# Reshaping a minibinder against a bacterial mRNA interferase

Let's begin at the very end of the target sequence, with a glutamate. It sat at one edge of a binding site that was otherwise rich in greasy side chains. Our target was a bacterial mRNA interferase, and its partner was an 83-residue minibinder.

Here is the target: MPLRGEVWTVNLNPTQGHEQAKERPCVVLSNDVMNTRMGLSIVVPLTGTPHYLKSGRLSPALVAIFAPEGGCTKDSYAMAYQVRTVDHSRFRTQLGKLSRGTLEKIVYSVKQIIE

And here is the starting design: MNIDVNLETLSEEDRDLAFMALLWLIDATKNGDAEGAQKAVNLLMELAAKSPPGSPVRRVRVKEVERDGKLVPVYESYEYIKN

Predicted complex (target, then binder):
Amino acid sequence: MPLRGEVWTVNLNPTQGHEQAKERPCVVLSNDVMNTRMGLSIVVPLTGTPHYLKSGRLSPALVAIFAPEGGCTKDSYAMAYQVRTVDHSRFRTQLGKLSRGTLEKIVYSVKQIIE
Amino acid sequence: MNIDVNLETLSEEDRDLAFMALLWLIDATKNGDAEGAQKAVNLLMELAAKSPPGSPVRRVRVKEVERDGKLVPVYESYEYIKN
Repeated sequence: MPLRGEVWTVNLNPTQGHEQAKERPCVVLSNDVMNTRMGLSIVVPLTGTPHYLKSGRLSPALVAIFAPEGGCTKDSYAMAYQVRTVDHSRFRTQLGKLSRGTLEKIVYSVKQIIE
Repeated sequence: MNIDVNLETLSEEDRDLAFMALLWLIDATKNGDAEGAQKAVNLLMELAAKSPPGSPVRRVRVKEVERDGKLVPVYESYEYIKN
């Protein structure tokens, strides 16, 4: 049962368009009422590849997760623009859990994309 | 139809759940997942029913479209409404 703030490897195949494909670390963003009731969760995939603005700042669509937080073996970046729902059958291995502060940054980044 | 959620009166947990249900509805609409879209709408309506009438509200606009002889909900827009 994936719970909020946990980091899991997730099978993202099949995908559409520019969505992230293959097994990839993902952060569980959905709250635990949804996680326990619905058989699916909302996740944000991670990438190992940062993207910087001309100012030198990390893109606001990415949230840095510095190793070893969340069980990440290398510095990773949550791709807020790739937020999606996934069925619980796609979850593979739990890697760890993020701090509340890092999770809140990811929620905030997703809110900025939607709102 | 309009689903109006008064976010100031909901608990922090219910406000977060409403946002998750909105994300779910948007994703289900994008993916053509009619069952998922209906479940997300039902959750938003449940949360809207828990919020007292008043302002300000967050309004989720949903339209119904015909697919395979059935009306399915489709996300349209999201806005903030003040009085």

Every structure and outcome here was computed, and none was measured.

The binder laid its first helix across the site, while two strands reached toward that glutamate, Glu115. A script chose the swaps, and each trial was built on, and compared with, the best design so far: the incumbent.

## Trial 1: Asp16Ser and Leu22Met

We started on the binder's first helix. Asp16 formed a salt bridge with the target's Arg4 and a hydrogen bond to its Asn31, while Leu22 only grazed target Ile114. The pair was predicted to be very harmful, and no reliable complex emerged. Serine lacks the charge to pair with arginine, a plausible cause, although the swaps were not separated.

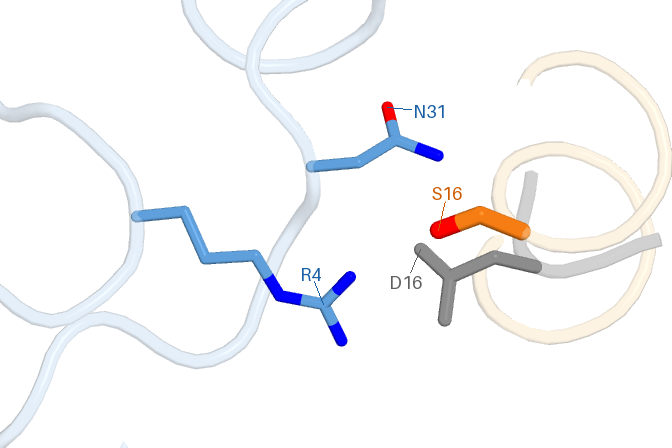
Asp16Ser laid onto the earlier pose near Arg4 and Asn31, with the old side chain gray, the new one orange and target residues blue. Dashes in these pictures mark polar contacts in a single prediction; the description keeps to bonds found in a majority of the models.

## Trial 2: Tyr78His

Over on the binder's third strand, Tyr78 rested against the target's Glu115. With histidine there, the design was expected to be a stronger binder, and it became the incumbent. His78 packed on target Ile114 instead, so perhaps the smaller ring fitted better beside the end of that helix.

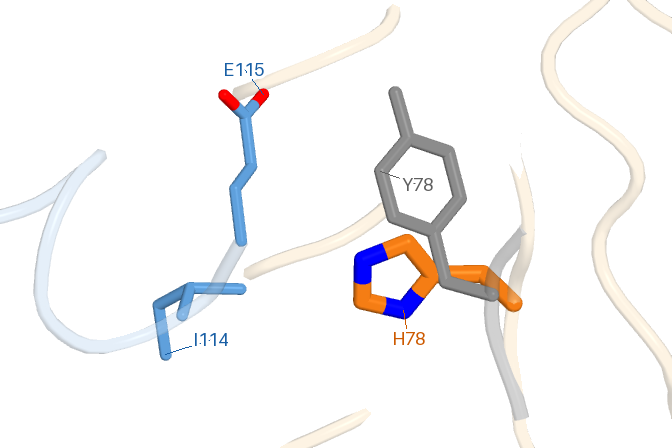
Tyr78His beside the target's Ile114 and Glu115.

## Trial 3: Trp24Tyr and His78Lys

The binder's Trp24 covered the target's Met34, Met38, Leu40 and Thr85, and His78 leaned on Ile114. A much weaker binder was expected, with no dependable placement on the target. Tyrosine may have pushed a hydroxyl into a greasy patch, or flexible lysine may have been a poor substitute for a ring.

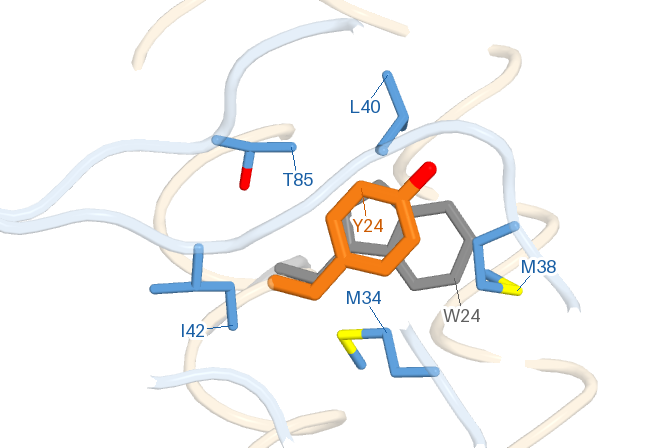
Trp24Tyr with the target's Met34, Met38, Leu40, Ile42 and Thr85.

## Trial 4: Arg58Tyr

Next came the binder's second strand, where Arg58 made a salt bridge with target Glu115. In this design, tyrosine was predicted to do great harm. The swap removed a charge pair, but the modelled complex was too uncertain to show whether that was the cause.

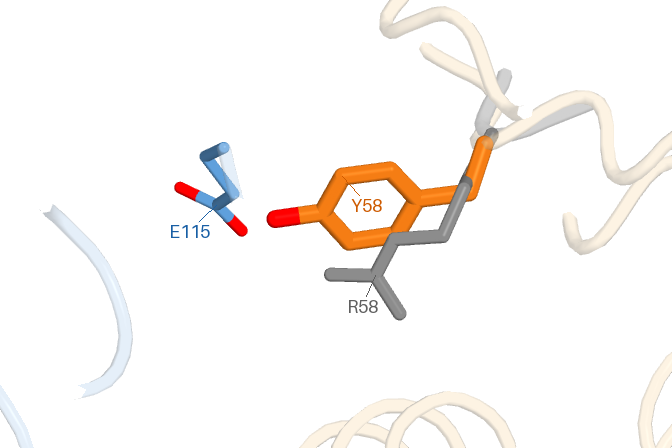
Arg58Tyr laid onto the earlier pose beside target Glu115.

## Trial 5: Asp16Leu and Asp27Thr

Now consider two of the binder's aspartates together. Asp16 engaged the target's Arg4 and Asn31; Asp27 packed against Arg84 and Thr85, hydrogen bonding to the latter's side chain and backbone. Replacing both was predicted to be severely harmful, and left no convincing pose. Leucine offers no polar group and threonine has a shorter reach, so both anchors may have suffered.

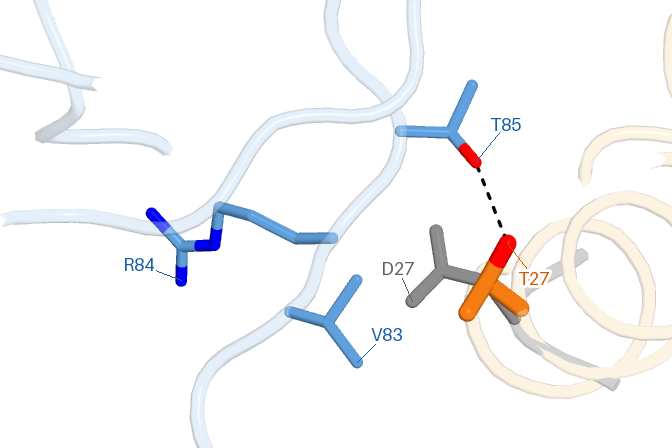
Asp27Thr near the target's Val83, Arg84 and Thr85.

## Trial 6: Leu17Val and Met20Asn

The binder's Leu17 touched target Asn31 and Val33, while Met20 reached Leu29, Ser30 and Ile42. This variant was expected to bind far more weakly, and could not be placed with confidence. Both side chains became shorter, and asparagine is also polar, which probably cost hydrophobic packing.

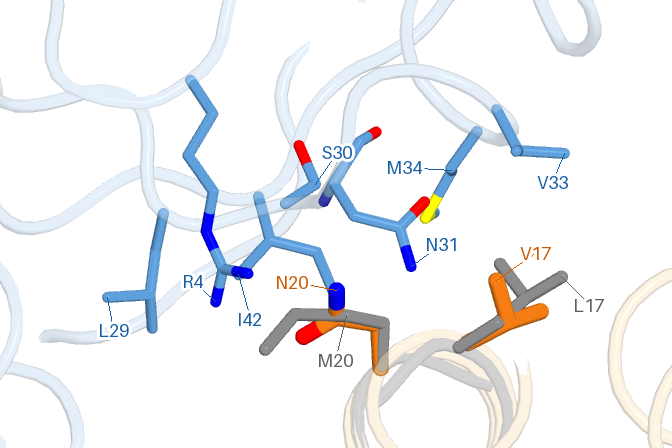
Met20Asn and Leu17Val laid onto the earlier pose near the target's Leu29, Ser30, Asn31, Val33 and Ile42.

## Trial 7: Leu23Tyr and Leu43Phe

Leu23 of the binder nestled among the target's Ile42, Val110 and Ile114. Leu43, on the second helix, just brushed target Met38. The prediction was of serious harm, with no trustworthy complex. Tyrosine may have been too large and polar for that recess, though the phenylalanine could share the blame.

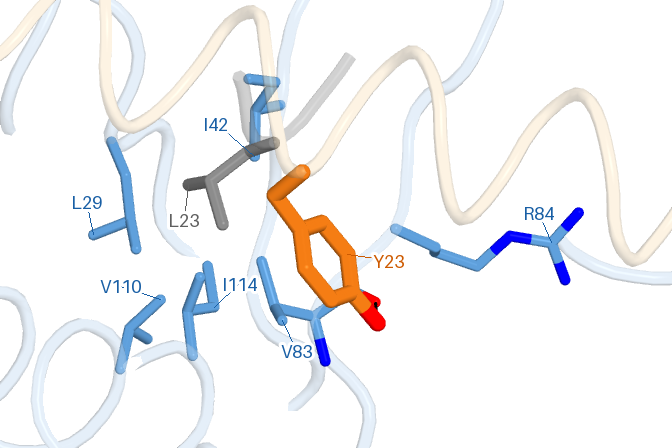
Leu23Tyr among target residues including Ile42, Val110 and Ile114.

## Trial 8: Leu17Phe and Tyr80Ala

Here the binder's Leu17 lay against target Asn31 and Val33, and Tyr80, on the third strand, had no lasting contact with the target. The result was expected to be a far weaker binder, and its position was unresolved. A rigid ring might have fitted badly at 17, or losing Tyr80 might have unsettled the binder's own sheet.

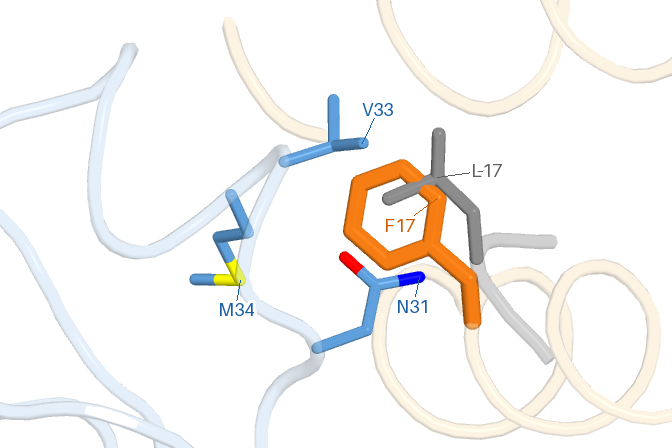
Leu17Phe near the target's Asn31, Val33 and Met34.

## Trial 9: Leu17Met and Phe19Asn

This time Leu17, still against target Asn31 and Val33, changed along with the binder's Phe19, which lay on target Val110, Lys111 and Ile114. Together the swaps were predicted to be highly harmful, and no credible pose remained. My suspicion falls on asparagine, a small polar replacement for a broad hydrophobic face, but it was not tested alone.

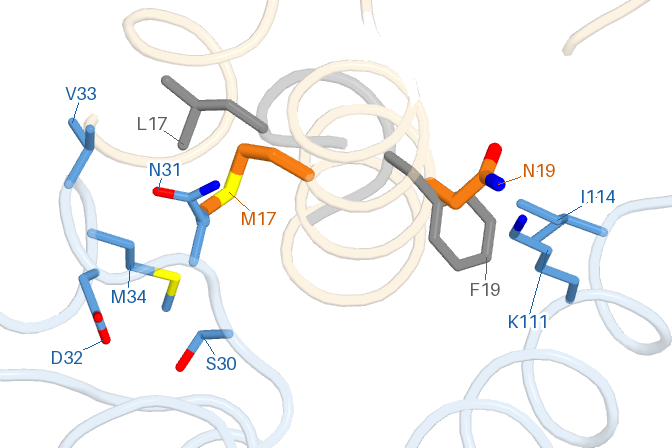
Phe19Asn and Leu17Met with target residues including Asn31, Val33, Lys111 and Ile114.

## Trial 10: Phe19Trp

Now the binder's Phe19 changed alone, offering a larger ring to the target's Val110, Lys111 and Ile114. This too was predicted to be very harmful, leaving the docking in doubt. Being aromatic was apparently not enough; size and shape seemed to matter.

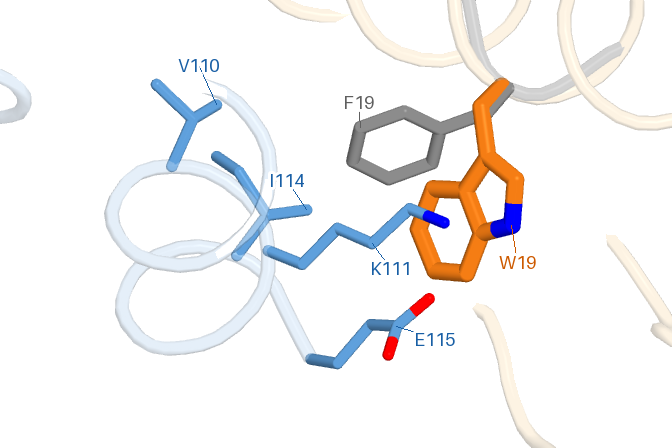
Phe19Trp laid onto the earlier pose by the target's Val110, Lys111, Ile114 and Glu115.

## Trial 11: Trp24Leu and Glu64Gln

We returned to the binder's Trp24, spread over target Met34, Met38, Leu40 and Thr85. Glu64, on the second strand, made no consistent target contact. The pair was predicted to be helpful, and both swaps were carried forward.

Leu24 kept Met34, Leu40 and Thr85, and Gln64 stayed clear of the target. Elsewhere, binder Met20 reached Met34, Leu43 packed on Met38, and Lys39 hydrogen bonded to Met38's backbone. Removing bulk may have let the neighbours settle closer, although the lost charge at 64 could also have contributed.

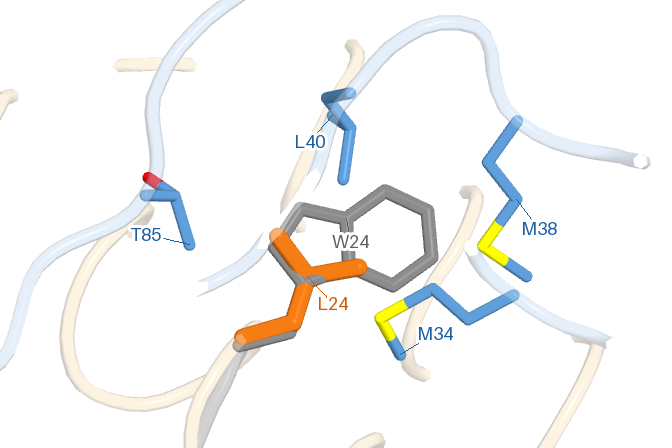
Trp24Leu against the target's Met34, Met38, Leu40 and Thr85.

## Trial 12: Asp27His

The binder's Asp27 packed on target Arg84 and Thr85 and hydrogen bonded to Thr85. With histidine, we had what was expected to be a weaker binder. Yet His27 kept the same packing and hydrogen bonds, so the contacts did not explain the drop. Losing negative charge near Arg84 is one possibility.

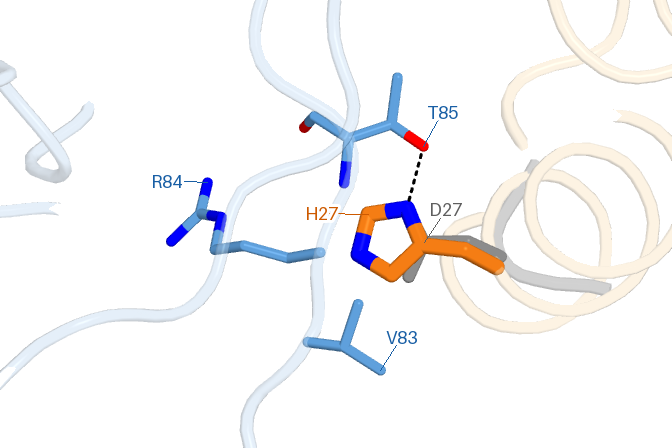
Asp27His beside the target's Val83, Arg84 and Thr85.

## Trial 13: Ala21Met and Leu23Ile

Ala21 of the binder scarcely reached target Met34, while Leu23 sat against Ile42, Val110 and Ile114. A stronger binder was expected from this pair, and it took over as incumbent.

Met21 packed on the target's Met34 and Met38, whereas Ile23 kept only Ile42. Around them, binder Leu22 gained Ile114 and Lys39 packed on Met38, but Leu17 lost Asn31, and Met20 and Leu24 lost Met34. The long, flexible methionine plausibly covered that patch better, though neither swap can claim the credit alone.

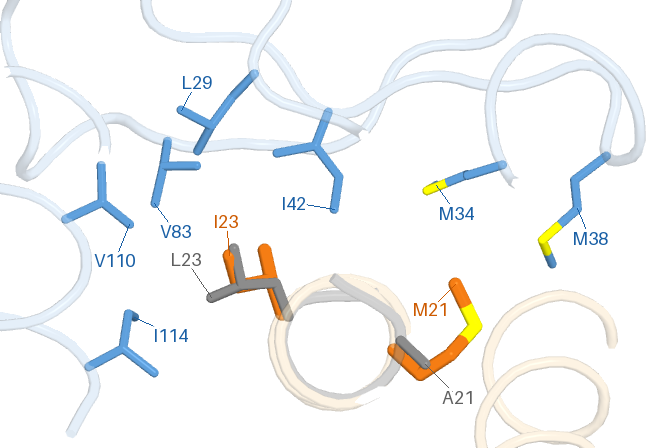
Leu23Ile and Ala21Met with target residues including Met34, Met38, Ile42, Val110 and Ile114.

## Trial 14: Asn31Asp and Arg58Ala

The binder's own Asn31, on its first helix, had no regular target partner, and Arg58 still paired with target Glu115. These swaps were predicted to be strongly harmful, and gave no reliable pose. Alanine presumably could not reach Glu115, and the added negative charge may have mattered too.

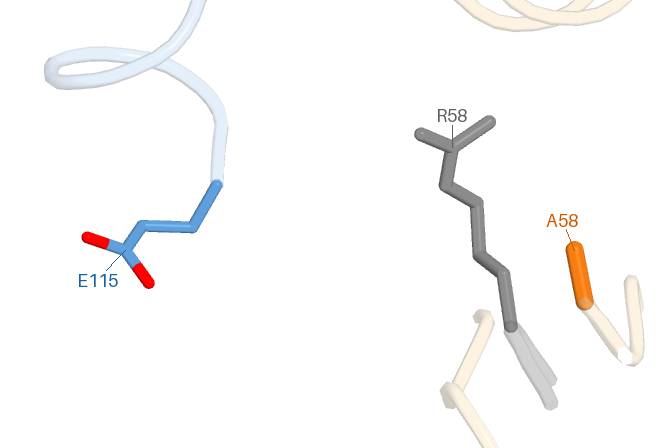
Arg58Ala near the target's Glu115.

## Trial 15: Leu17Tyr

By now the binder's Leu17 packed only on target Val33. Tyrosine was predicted to be harmful. It did add Met34, and binder Leu43 packed on Met38, but Leu22 lost Ile114. Perhaps the ring shifted the helix, gaining on one side at the other's expense.

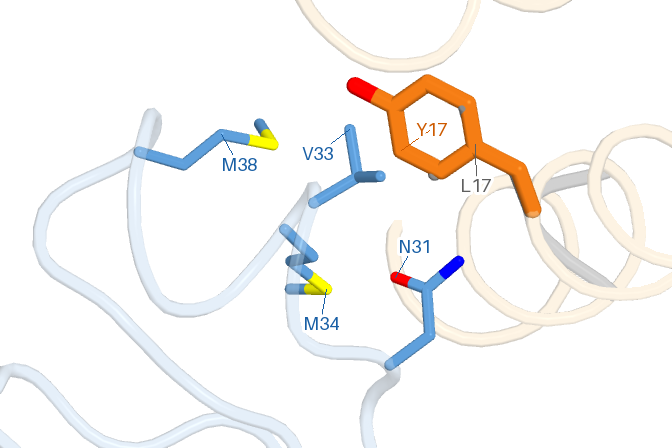
Leu17Tyr near the target's Asn31, Val33, Met34 and Met38.

## Trial 16: Arg58Tyr

You have seen this swap before. The binder's Arg58 still formed its salt bridge with target Glu115, but the incumbent now also carried Met21, Ile23, Leu24 and Gln64. This time tyrosine was predicted to be helpful, and it was kept.

Tyr58 both hydrogen bonded to Glu115 and packed against it, while binder Ile23 gained target Val83 and Ile114. The repacked helix may have positioned the binder to accept a tyrosine. Whatever the cause, the same swap gave opposite predictions in two backgrounds.

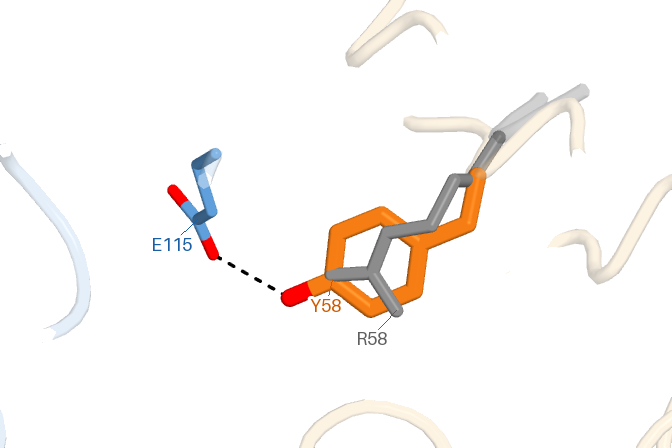
Arg58Tyr beside the target's Glu115.

## Trial 17: Asp16Trp

The binder's Asp16 still held the target's Arg4 and Asn31. With tryptophan, a much weaker binder was expected. Trp16 packed on target Arg4, Leu29, Asn31, Val107 and Lys111, and hydrogen bonded to Leu29's backbone. But the salt bridge vanished, and binder Glu13, Met20 and Leu22 lost Val33, Leu29 and Ile114, respectively. The bulky ring probably displaced the helix.

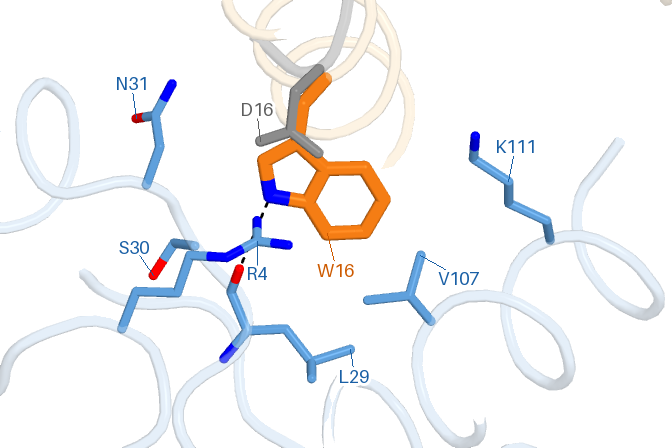
Asp16Trp among the target's Arg4, Leu29, Ser30, Asn31, Val107 and Lys111.

## What this target wants

The best design came from trial 16, carrying Ala21Met, Leu23Ile, Trp24Leu, Arg58Tyr, Glu64Gln and Tyr78His. It was expected to be a far stronger binder than the start, and its modelled interface was confident.

Here is its sequence: MNIDVNLETLSEEDRDLAFMMLILLIDATKNGDAEGAQKAVNLLMELAAKSPPGSPVYRVRVKQVERDGKLVPVYESHEYIKN

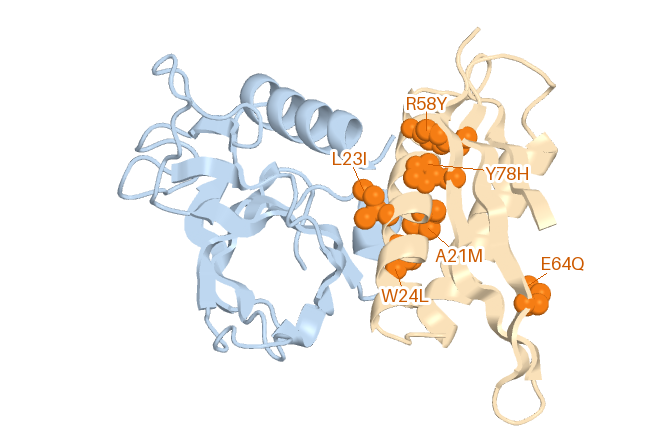
The final complex, with the target pale blue, the binder pale orange and the changed side chains as orange spheres.

So what did the predictions favor? First, a hydrophobic helix face with side chains of the appropriate size. That meant binder Leu17 on target Val33, Phe19 on Val110, Lys111 and Ile114, and Met20 on Leu29 and Ile42. It also meant Met21 across Met34 and Met38, with compact aliphatic residues at 23 and 24.

Second, they favored an aspartate on either side of that face: binder Asp16 for target Arg4 and Asn31, and Asp27 for Thr85, beside Arg84.

Third, they favored polar rings at the target's tail. Binder His78 ended up packing on Ile114 and hydrogen bonding to its backbone. Tyr58 engaged Glu115, though it was preferred to arginine only in the later background, and Tyr80 packed there too.

The predictions argued against replacing either aspartate, or adding bulk at 16, 17 or 19. Less certainly, since these came in paired swaps, they disfavored asparagine at 19 or 20 and tyrosine at 23 or 24. A larger side chain could touch more of this target and still be predicted to weaken binding, so always look at what its neighbours gave up.